Nanobody design against a Mycobacteriales immunity protein 35 domain

The target was an immunity protein 35 domain-containing protein from Mycobacteriales.

Target sequence: MNEMDPNTARMRAVEAIDKLAEAERLGELMIVDSAIVETKEAWYFPYDAVAFVVHGDITAALAGNVPVRVPRDGSALTYEAPAQW

Starting nanobody, numbered sequentially along the chain: QVQLQESGGGLVQAGGSLRLSCAASGRTVSSYEIGWFRQAPGKEREFVAAIAWGDWDPKYVDSVKGRFTISRDNSKNTVYLEMNSLKPEDTAVYYCGAKELTPARSLRPEEYDYWGQGTQVTVSS

Backbone model:
């Protein structure tokens, strides 16, 4: 396949936000699947704190964080908002 | 860098509506996470609503959910808070705050670096 599998893309995004959570001492983060954006070039994986999404703790919530952008061609992921938003 | 100016506060009857504006200058609002906070007399500043780039992830404190709407107009470099069904408990000075966009942001007031002067909202019963 000349394009990355969607499940692989999501796994790379999860790995990225796990590293981010550790580096920034944010607690556990998760992908917000209902907000994933897909373009011809990439997937965009928004994320938030598990404590907020699962347990409703607003003090743990992130806001305005940019999603993980995973390019379909397998190149390096970035933290980047989709242009059409 | 960024400077923020709130407007739109005032006195309103319970059940009424107000629209607050947070106009930014110096830098574009698309470069910041913008949040609305409020502070009632004798209380600490509390989170109300936040938005960043686009509308994909607006956040609201539970007490205003369904009544308040945060939005952004990048062409006017302004963030809005539309407040409907206002209650006396909503009485406070409302502040907009900004922090640079990062992969890791939270809603805690101490993480916001730039603040406006505040605008008073008073809801009479």
């Amino acid at each position: 396949m000349n394009e990355m599998d969607p499940n692989t893309a999501r796994m790379r995004a999860v790995e990225a936000i796990d590293k981010l959570a550790e580096a920034e001492r944010l607690g556990e983060l998760m992908i917000v699947d209902s907000a994933i954006v897909e373009t011809k070039e990439a997937w965009y994986f928004p994320y938030d704190a598990v404590a907020f999404v699962v347990h409703g703790d607003i003090t743990a919530a992130l806001a305005g964080n940019v999603p993980v952008r995973v390019p379909r061609d397998g190149s390096a992921l970035t933290y980047e908002a989709p242009a059409q938003w | 860098q960024v400077q923020l100016q709130e407007s739109g506060g005032g006195l309103v009857q319970a059940g009424g509506s107000l629209r607050l504006s947070c106009a930014a200058s110096g830098r574009t609002v698309s470069s910041y996470e913008i949040g609305w906070f409020r502070q009632a007399p004798g209380k600490e500043r509390e989170f109300v609503a936040a938005i960043a780039w686009g509308d994909w992830d607006p956040k609201y404190v539970d007490s205003v959910k369904g009544r308040f709407t945060i939005s952004r107009d990048n062409s006017k470099n302004t963030v809005y808070l539309e407040m409907n069904s206002l209650k006396p408990e909503d009485t406070a000075v409302y502040y907009c705050g900004a922090k640079e966009l990062t992969p890791a942001r939270s809603l805690r007031p101490e993480e916001y670096d730039y603040w406006g002067q505040g605008t008073q909202v008073t809801v009479s019963s």

All structures and effects on binding were predicted by computer, not measured.

Trial 1 combined P103D and L107D in CDR3 and was expected to reduce affinity. P103 had packed against target L20 and Y79, with a backbone hydrogen bond to Y47, while L107 lay against target I58, A61 and A63. The variant could not be placed reliably. Charged aspartates probably suited these nonpolar surfaces poorly, though neither was tested alone. The starting design remained the baseline.

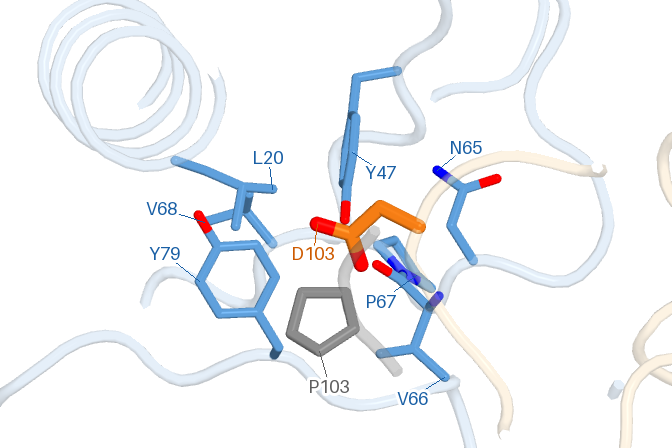
P103D near target L20, Y47 and Y79, with the variant laid onto the earlier pose (old side chain gray, new one orange, target residues blue). Throughout, dashed lines are the polar contacts of just the one model drawn; the text counts only contacts that most of the models share.

In trial 2, the CDR3 replacement L101Y was expected to leave affinity about unchanged. The leucine had rested against target G64. The tyrosine variant's position was uncertain, so there was no telling whether the ring found a similar contact. It was not kept.

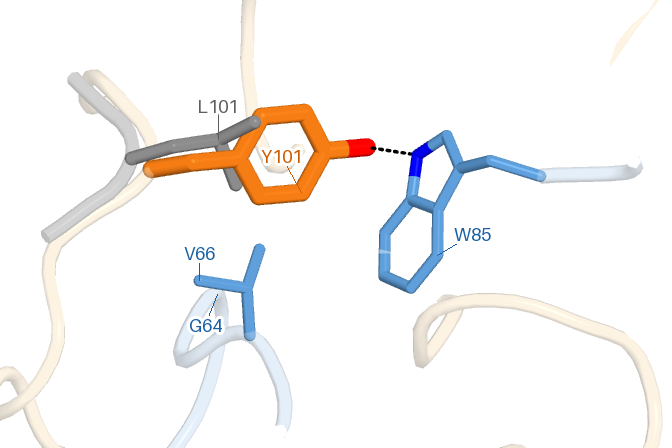
L101Y with target G64, V66 and W85.

Trial 3 introduced R105S in CDR3, which was expected to enhance affinity. The arginine had only grazed target L62 and A63. Serine packed against G64 and formed a backbone-to-backbone hydrogen bond with A63, suggesting that a small side chain let the binder's main chain approach this target loop. The variant became the baseline.

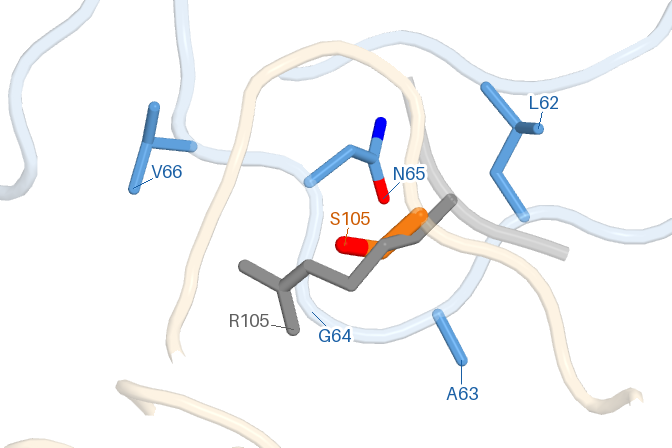
R105S beside the target loop from L62 to V66.

For trial 4, W56Y in CDR2 together with S105Y, the expectation was a large reduction in affinity. W56 had covered a hydrophobic patch of target V32, A35, P46 and W85, and S105 had sat close against A63 and G64. No dependable complex emerged. Tyrosine may have covered the patch less fully at 56 or crowded the loop at 105. Both were discarded.

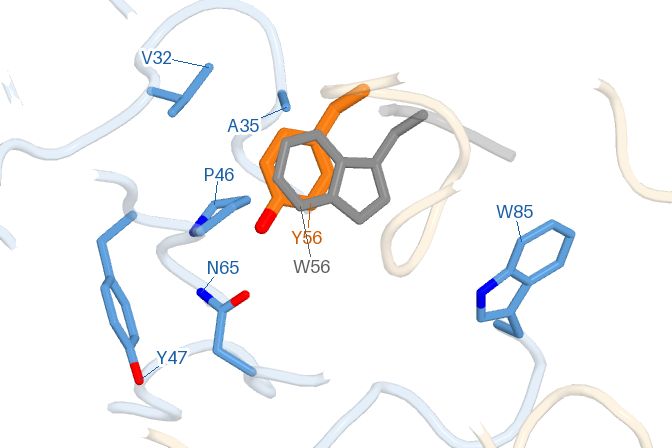
W56Y with target V32, A35, P46 and W85.

L107R, in trial 5, was expected to reduce affinity. The baseline leucine packed against target I58 and A63, whereas the arginine variant had no well-defined binding position. With the earlier aspartate variant, this suggested that charge of either sign was a poor match for that nonpolar spot. The baseline was unchanged.

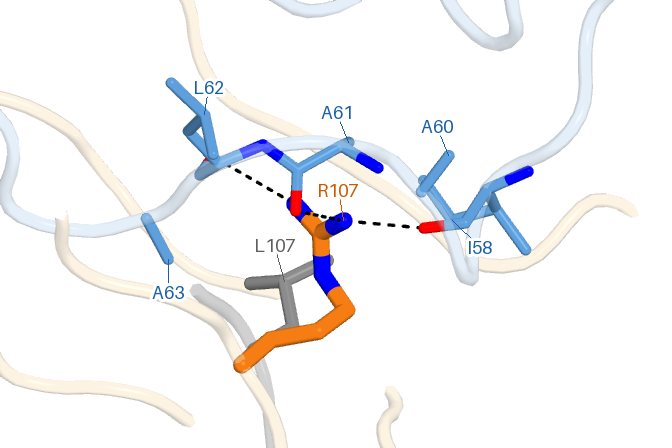
L107R near target I58, A61 and A63.

Trial 6 made the replacement L107I and was expected to enhance affinity. Leucine's contacts with target I58 and A63 gave way to packing against A61 and a backbone hydrogen bond with that residue. Isoleucine is still hydrophobic but branches closer to the main chain, which may have favored this arrangement. The new baseline carried R105S and L107I.

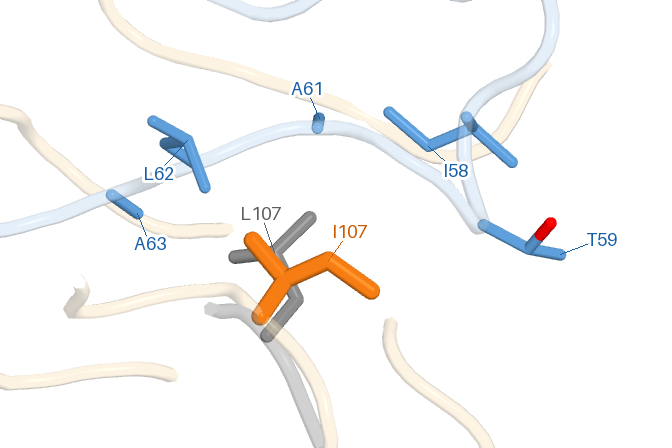
L107I with target I58, T59, A61 and A63.

Trial 7 paired W53F in CDR2 with S105R, and affinity was expected to fall sharply. W53 had packed against target P46, P67, A81 and P82 and hydrogen-bonded to the backbone of N65. Phenylalanine is smaller and lacks tryptophan's ring NH, so it probably could not do both jobs. However, the variant's placement was unreliable and it also gave up the serine at 105, so the cost could not be divided. Neither replacement was kept.

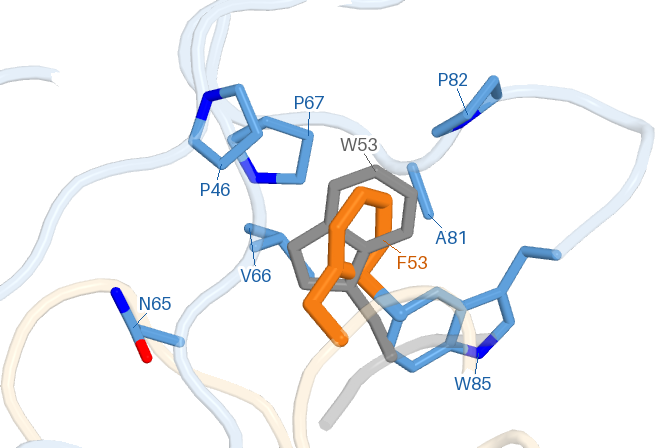
W53F among target P46, N65, P67, A81 and P82.

In trial 8, the CDR3 replacement S106I was expected to reduce affinity. Isoleucine packed against target L62, as serine had. Nearby, binder I107 gained contact with target A63, while S105 lost its packing on G64. The extra bulk may have shifted CDR3 without finding a new partner in this setting. The baseline stayed as it was.

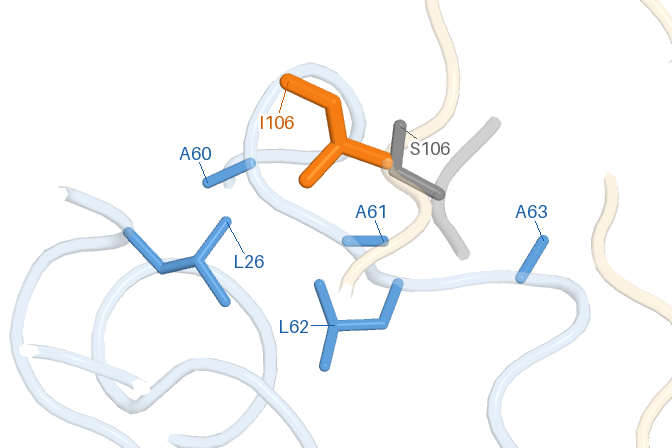
S106I near target L26, A61, L62 and A63.

Trial 9 brought together W53L, G54T, K99L and P103S, with a large expected reduction in affinity. Binder G54 had no consistent contact, and K99 only brushed target A63. W53 and P103 were well engaged, the proline against target L20, V66 and Y79. Losing those two ring side chains was the likelier cause, but the model could not settle on a complex and no replacement was isolated. The set was dropped.

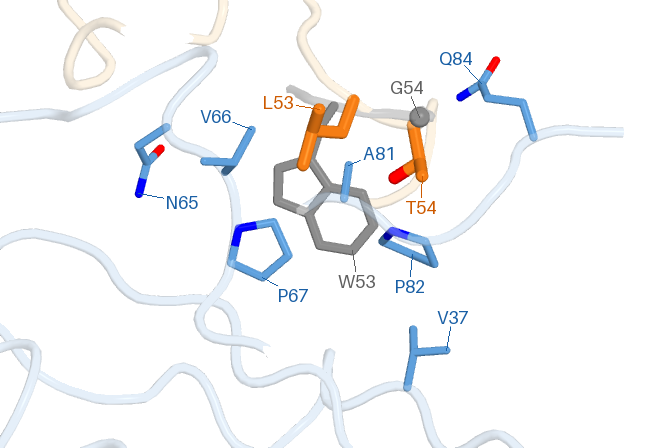
W53L and G54T near target N65, P67, A81 and P82, with the variant laid onto the earlier pose.

E33D, W53L, K99R and P103T made up trial 10, which was also expected to reduce affinity greatly. E33, in CDR1, had packed against target A63 and G64. The replacements at 33 and 99 preserved charge, whereas those at 53 and 103 again removed rings that lay on nonpolar target surface. This pointed to the same two positions, although the new contacts could not be established. None was carried forward.

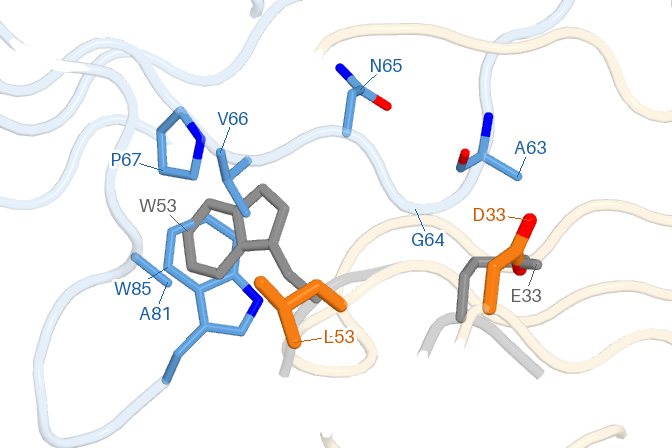
W53L and E33D with target A63, G64, N65, P67 and A81.

Trial 11, P58I in CDR2 with S105R, was expected to reduce affinity. Neither residue at binder position 58 made lasting contact. R105 kept the backbone bond with target A63 but lost serine's packing on G64. Binder A104 also left target L26, although D57 and T102 gained hydrogen bonds to G64 and D57 no longer sat near the like-charged target D48. These mixed changes did not clearly explain the result, and the baseline was retained.

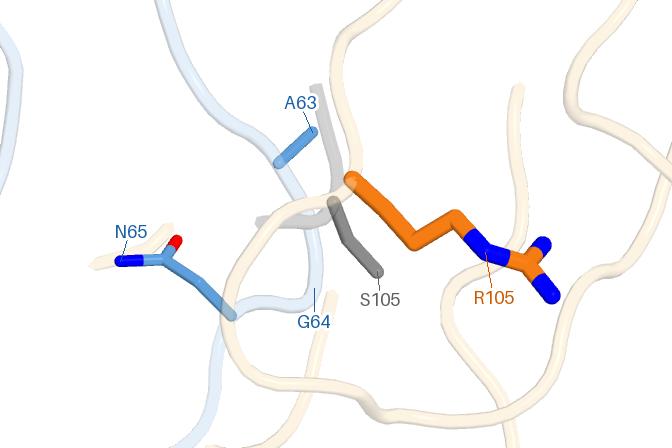
S105R beside target A63, G64 and N65.

A reduction in affinity was expected in trial 12, which combined T102Q and S106Y in CDR3. Where threonine had only skimmed the target loop, Q102 formed backbone hydrogen bonds with G64 and N65. Y106 reached beyond target L62 to L26 and A60. As in trial 8, enlarging residue 106 was accompanied by the loss of S105's packing on G64, which may have mattered more than the added contacts. The pair was not adopted.

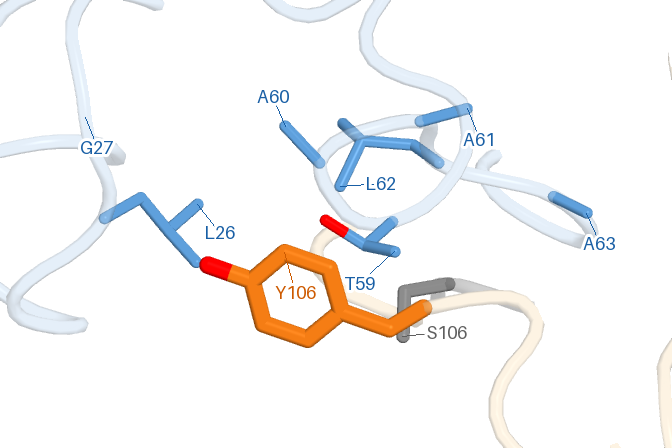
S106Y with target L26, A60 and L62.

Trial 13 tested T102G alone and was expected to reduce affinity. Both residues made only marginal contact with target G64, N65 and V66, but binder A104 lost its packing on target L26. Glycine may have made CDR3 more flexible, weakening a contact farther along the loop. Threonine was kept.

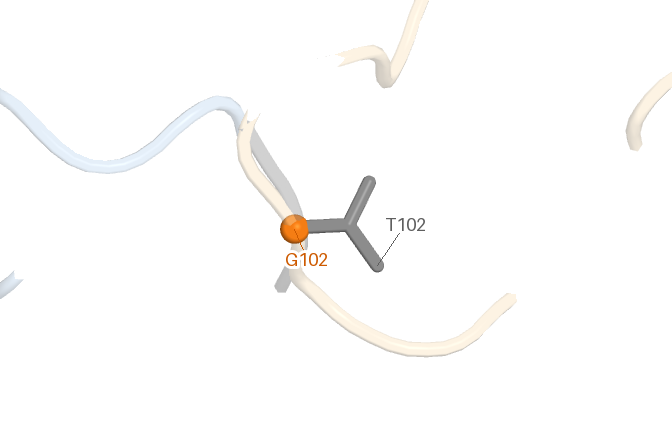
T102G, with no target residue close enough to be drawn.

In trial 14, A50F, W53R, T102Y and I107S were together expected to reduce affinity substantially. A50 in CDR2 and T102 had been at the fringe of the target loop, and both became bulky aromatics. Arginine put a charge where W53 had met target prolines and A81, and serine removed the hydrophobic side chain that had packed on A61. Without a trustworthy structure, any of these could have contributed. The baseline did not change.

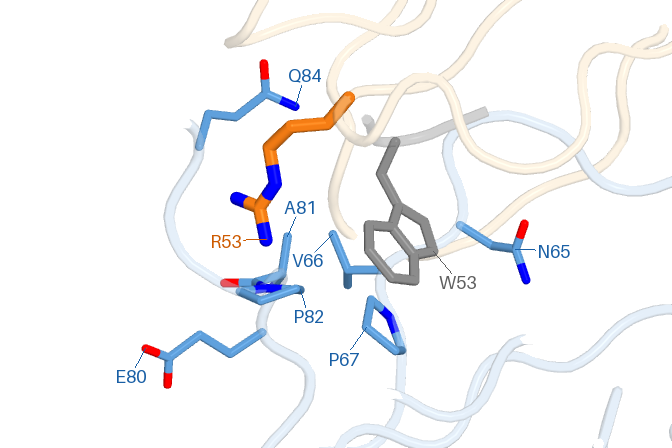
W53R near target N65, P67, A81 and P82, with the variant laid onto the earlier pose.

Trial 15 combined S105R and S106I and was expected to enhance affinity. Residue 105 left target A63 and G64, and the arginine packed against L26 and A60 and hydrogen-bonded to the L26 backbone. I106 now packed along A61, L62 and A63, with a backbone bond to A61. Elsewhere, binder E33 and G54 gained hydrogen bonds to target G64 and W85, and K99 packed on A63. Binder P103 lost its bond to Y47, and E33 and L101 stopped packing on G64.

S106I alone had been expected to reduce affinity, as had the earlier pairs containing S105R. The two therefore seemed to cooperate, seating CDR3 differently on the target. This variant became the baseline.

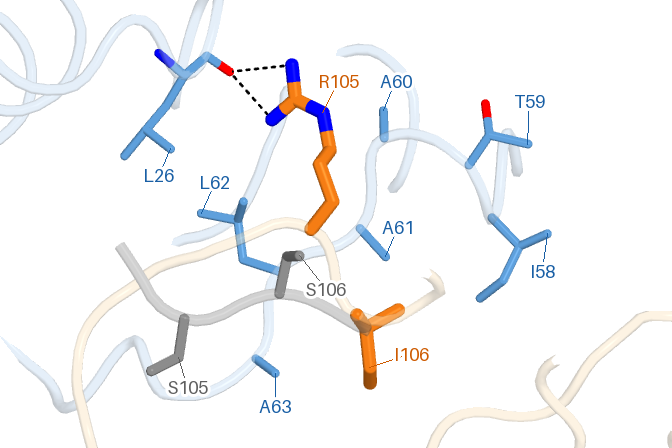
S105R and S106I with target L26 and A60 to A63, with the old binder laid onto the new pose.

P103R, in trial 16, was expected to reduce affinity sharply. Proline had packed against target L20, L26 and N65, and arginine traded this for a salt bridge with E24. Despite some new packing elsewhere, binder G54, A104 and R105 lost their hydrogen bonds to target W85, A63 and L26, respectively. Proline's compact, rigid ring probably both fitted the site and held CDR3 in shape, and a salt bridge did not compensate. Proline was retained.

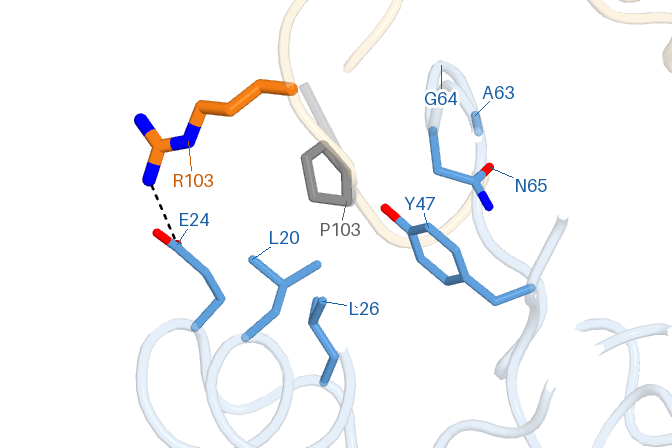
P103R with target L20, E24, L26 and N65.

Trial 17 introduced S30R, E33A, A52S and L101A, and the set was expected to enhance affinity. In CDR1, S30 had made no regular contact, whereas arginine reached the backbone of target A83 and W85. A33 gave up glutamate's packing on A63 and hydrogen bond to G64, A101 gave up leucine's packing on V66, and S52 came lightly against G64. Binder R105 gained a bond to the target A60 backbone, while G54 lost its bond to W85. The arginine's reach or reduced crowding around the target loop may have helped, but their effects were not separated. All four were kept.

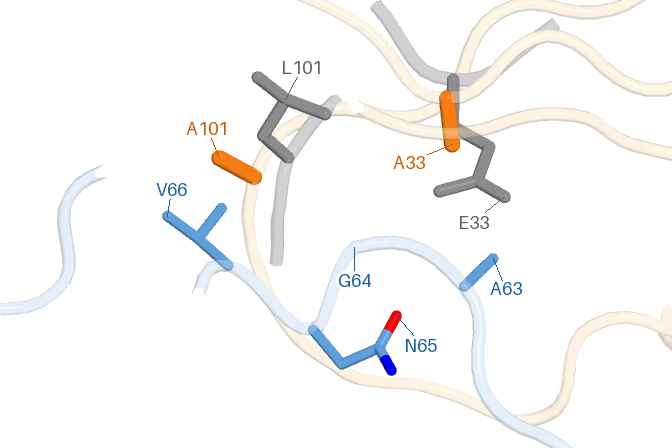
E33A and L101A beside target A63, G64, N65 and V66.

The trial 17 design was the best overall, with a confidently modelled interface and a large expected enhancement in affinity over the start. It carried S30R, E33A, A52S, L101A, S106I and L107I, with position 105 back to its original arginine.

Final sequence: QVQLQESGGGLVQAGGSLRLSCAASGRTVRSYAIGWFRQAPGKEREFVAAISWGDWDPKYVDSVKGRFTISRDNSKNTVYLEMNSLKPEDTAVYYCGAKEATPARIIRPEEYDYWGQGTQVTVSS

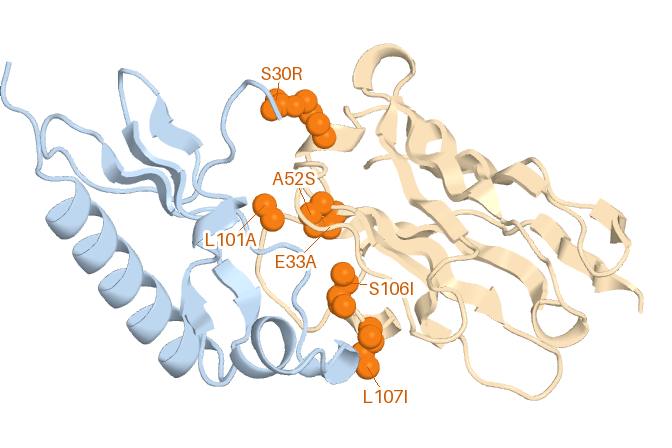
The final complex, with the target pale blue, the binder pale orange and side chains differing from the start shown as orange spheres.

Overall, the predictions favored hydrophobic packing combined with hydrogen bonds to the target's backbone. In CDR2, they favored tryptophan at 53, against target V66, A81 and W85, and at 56, against V32, A35, P46 and W85. Every variant lacking either was expected to bind far more weakly, though each also carried other replacements. Binder K59 formed a salt bridge with target D48 and framework F47 packed on target I58, but neither was varied.

In CDR3, the predictions favored proline at 103 against target L20 and L26, and isoleucine at 107 against I58 and T59. Arginine at 105 and isoleucine at 106 were favored as a pair, while T102, A104 and I106 formed backbone bonds along the target loop from A61 to G64. Arginine at 30 and alanines at 33 and 101 were supported only as part of a set that included S52. The changes to avoid, on these predictions, were charge at 103 or 107, glycine at 102, loss of either CDR2 tryptophan, and a bulky residue at 106 while 105 was serine.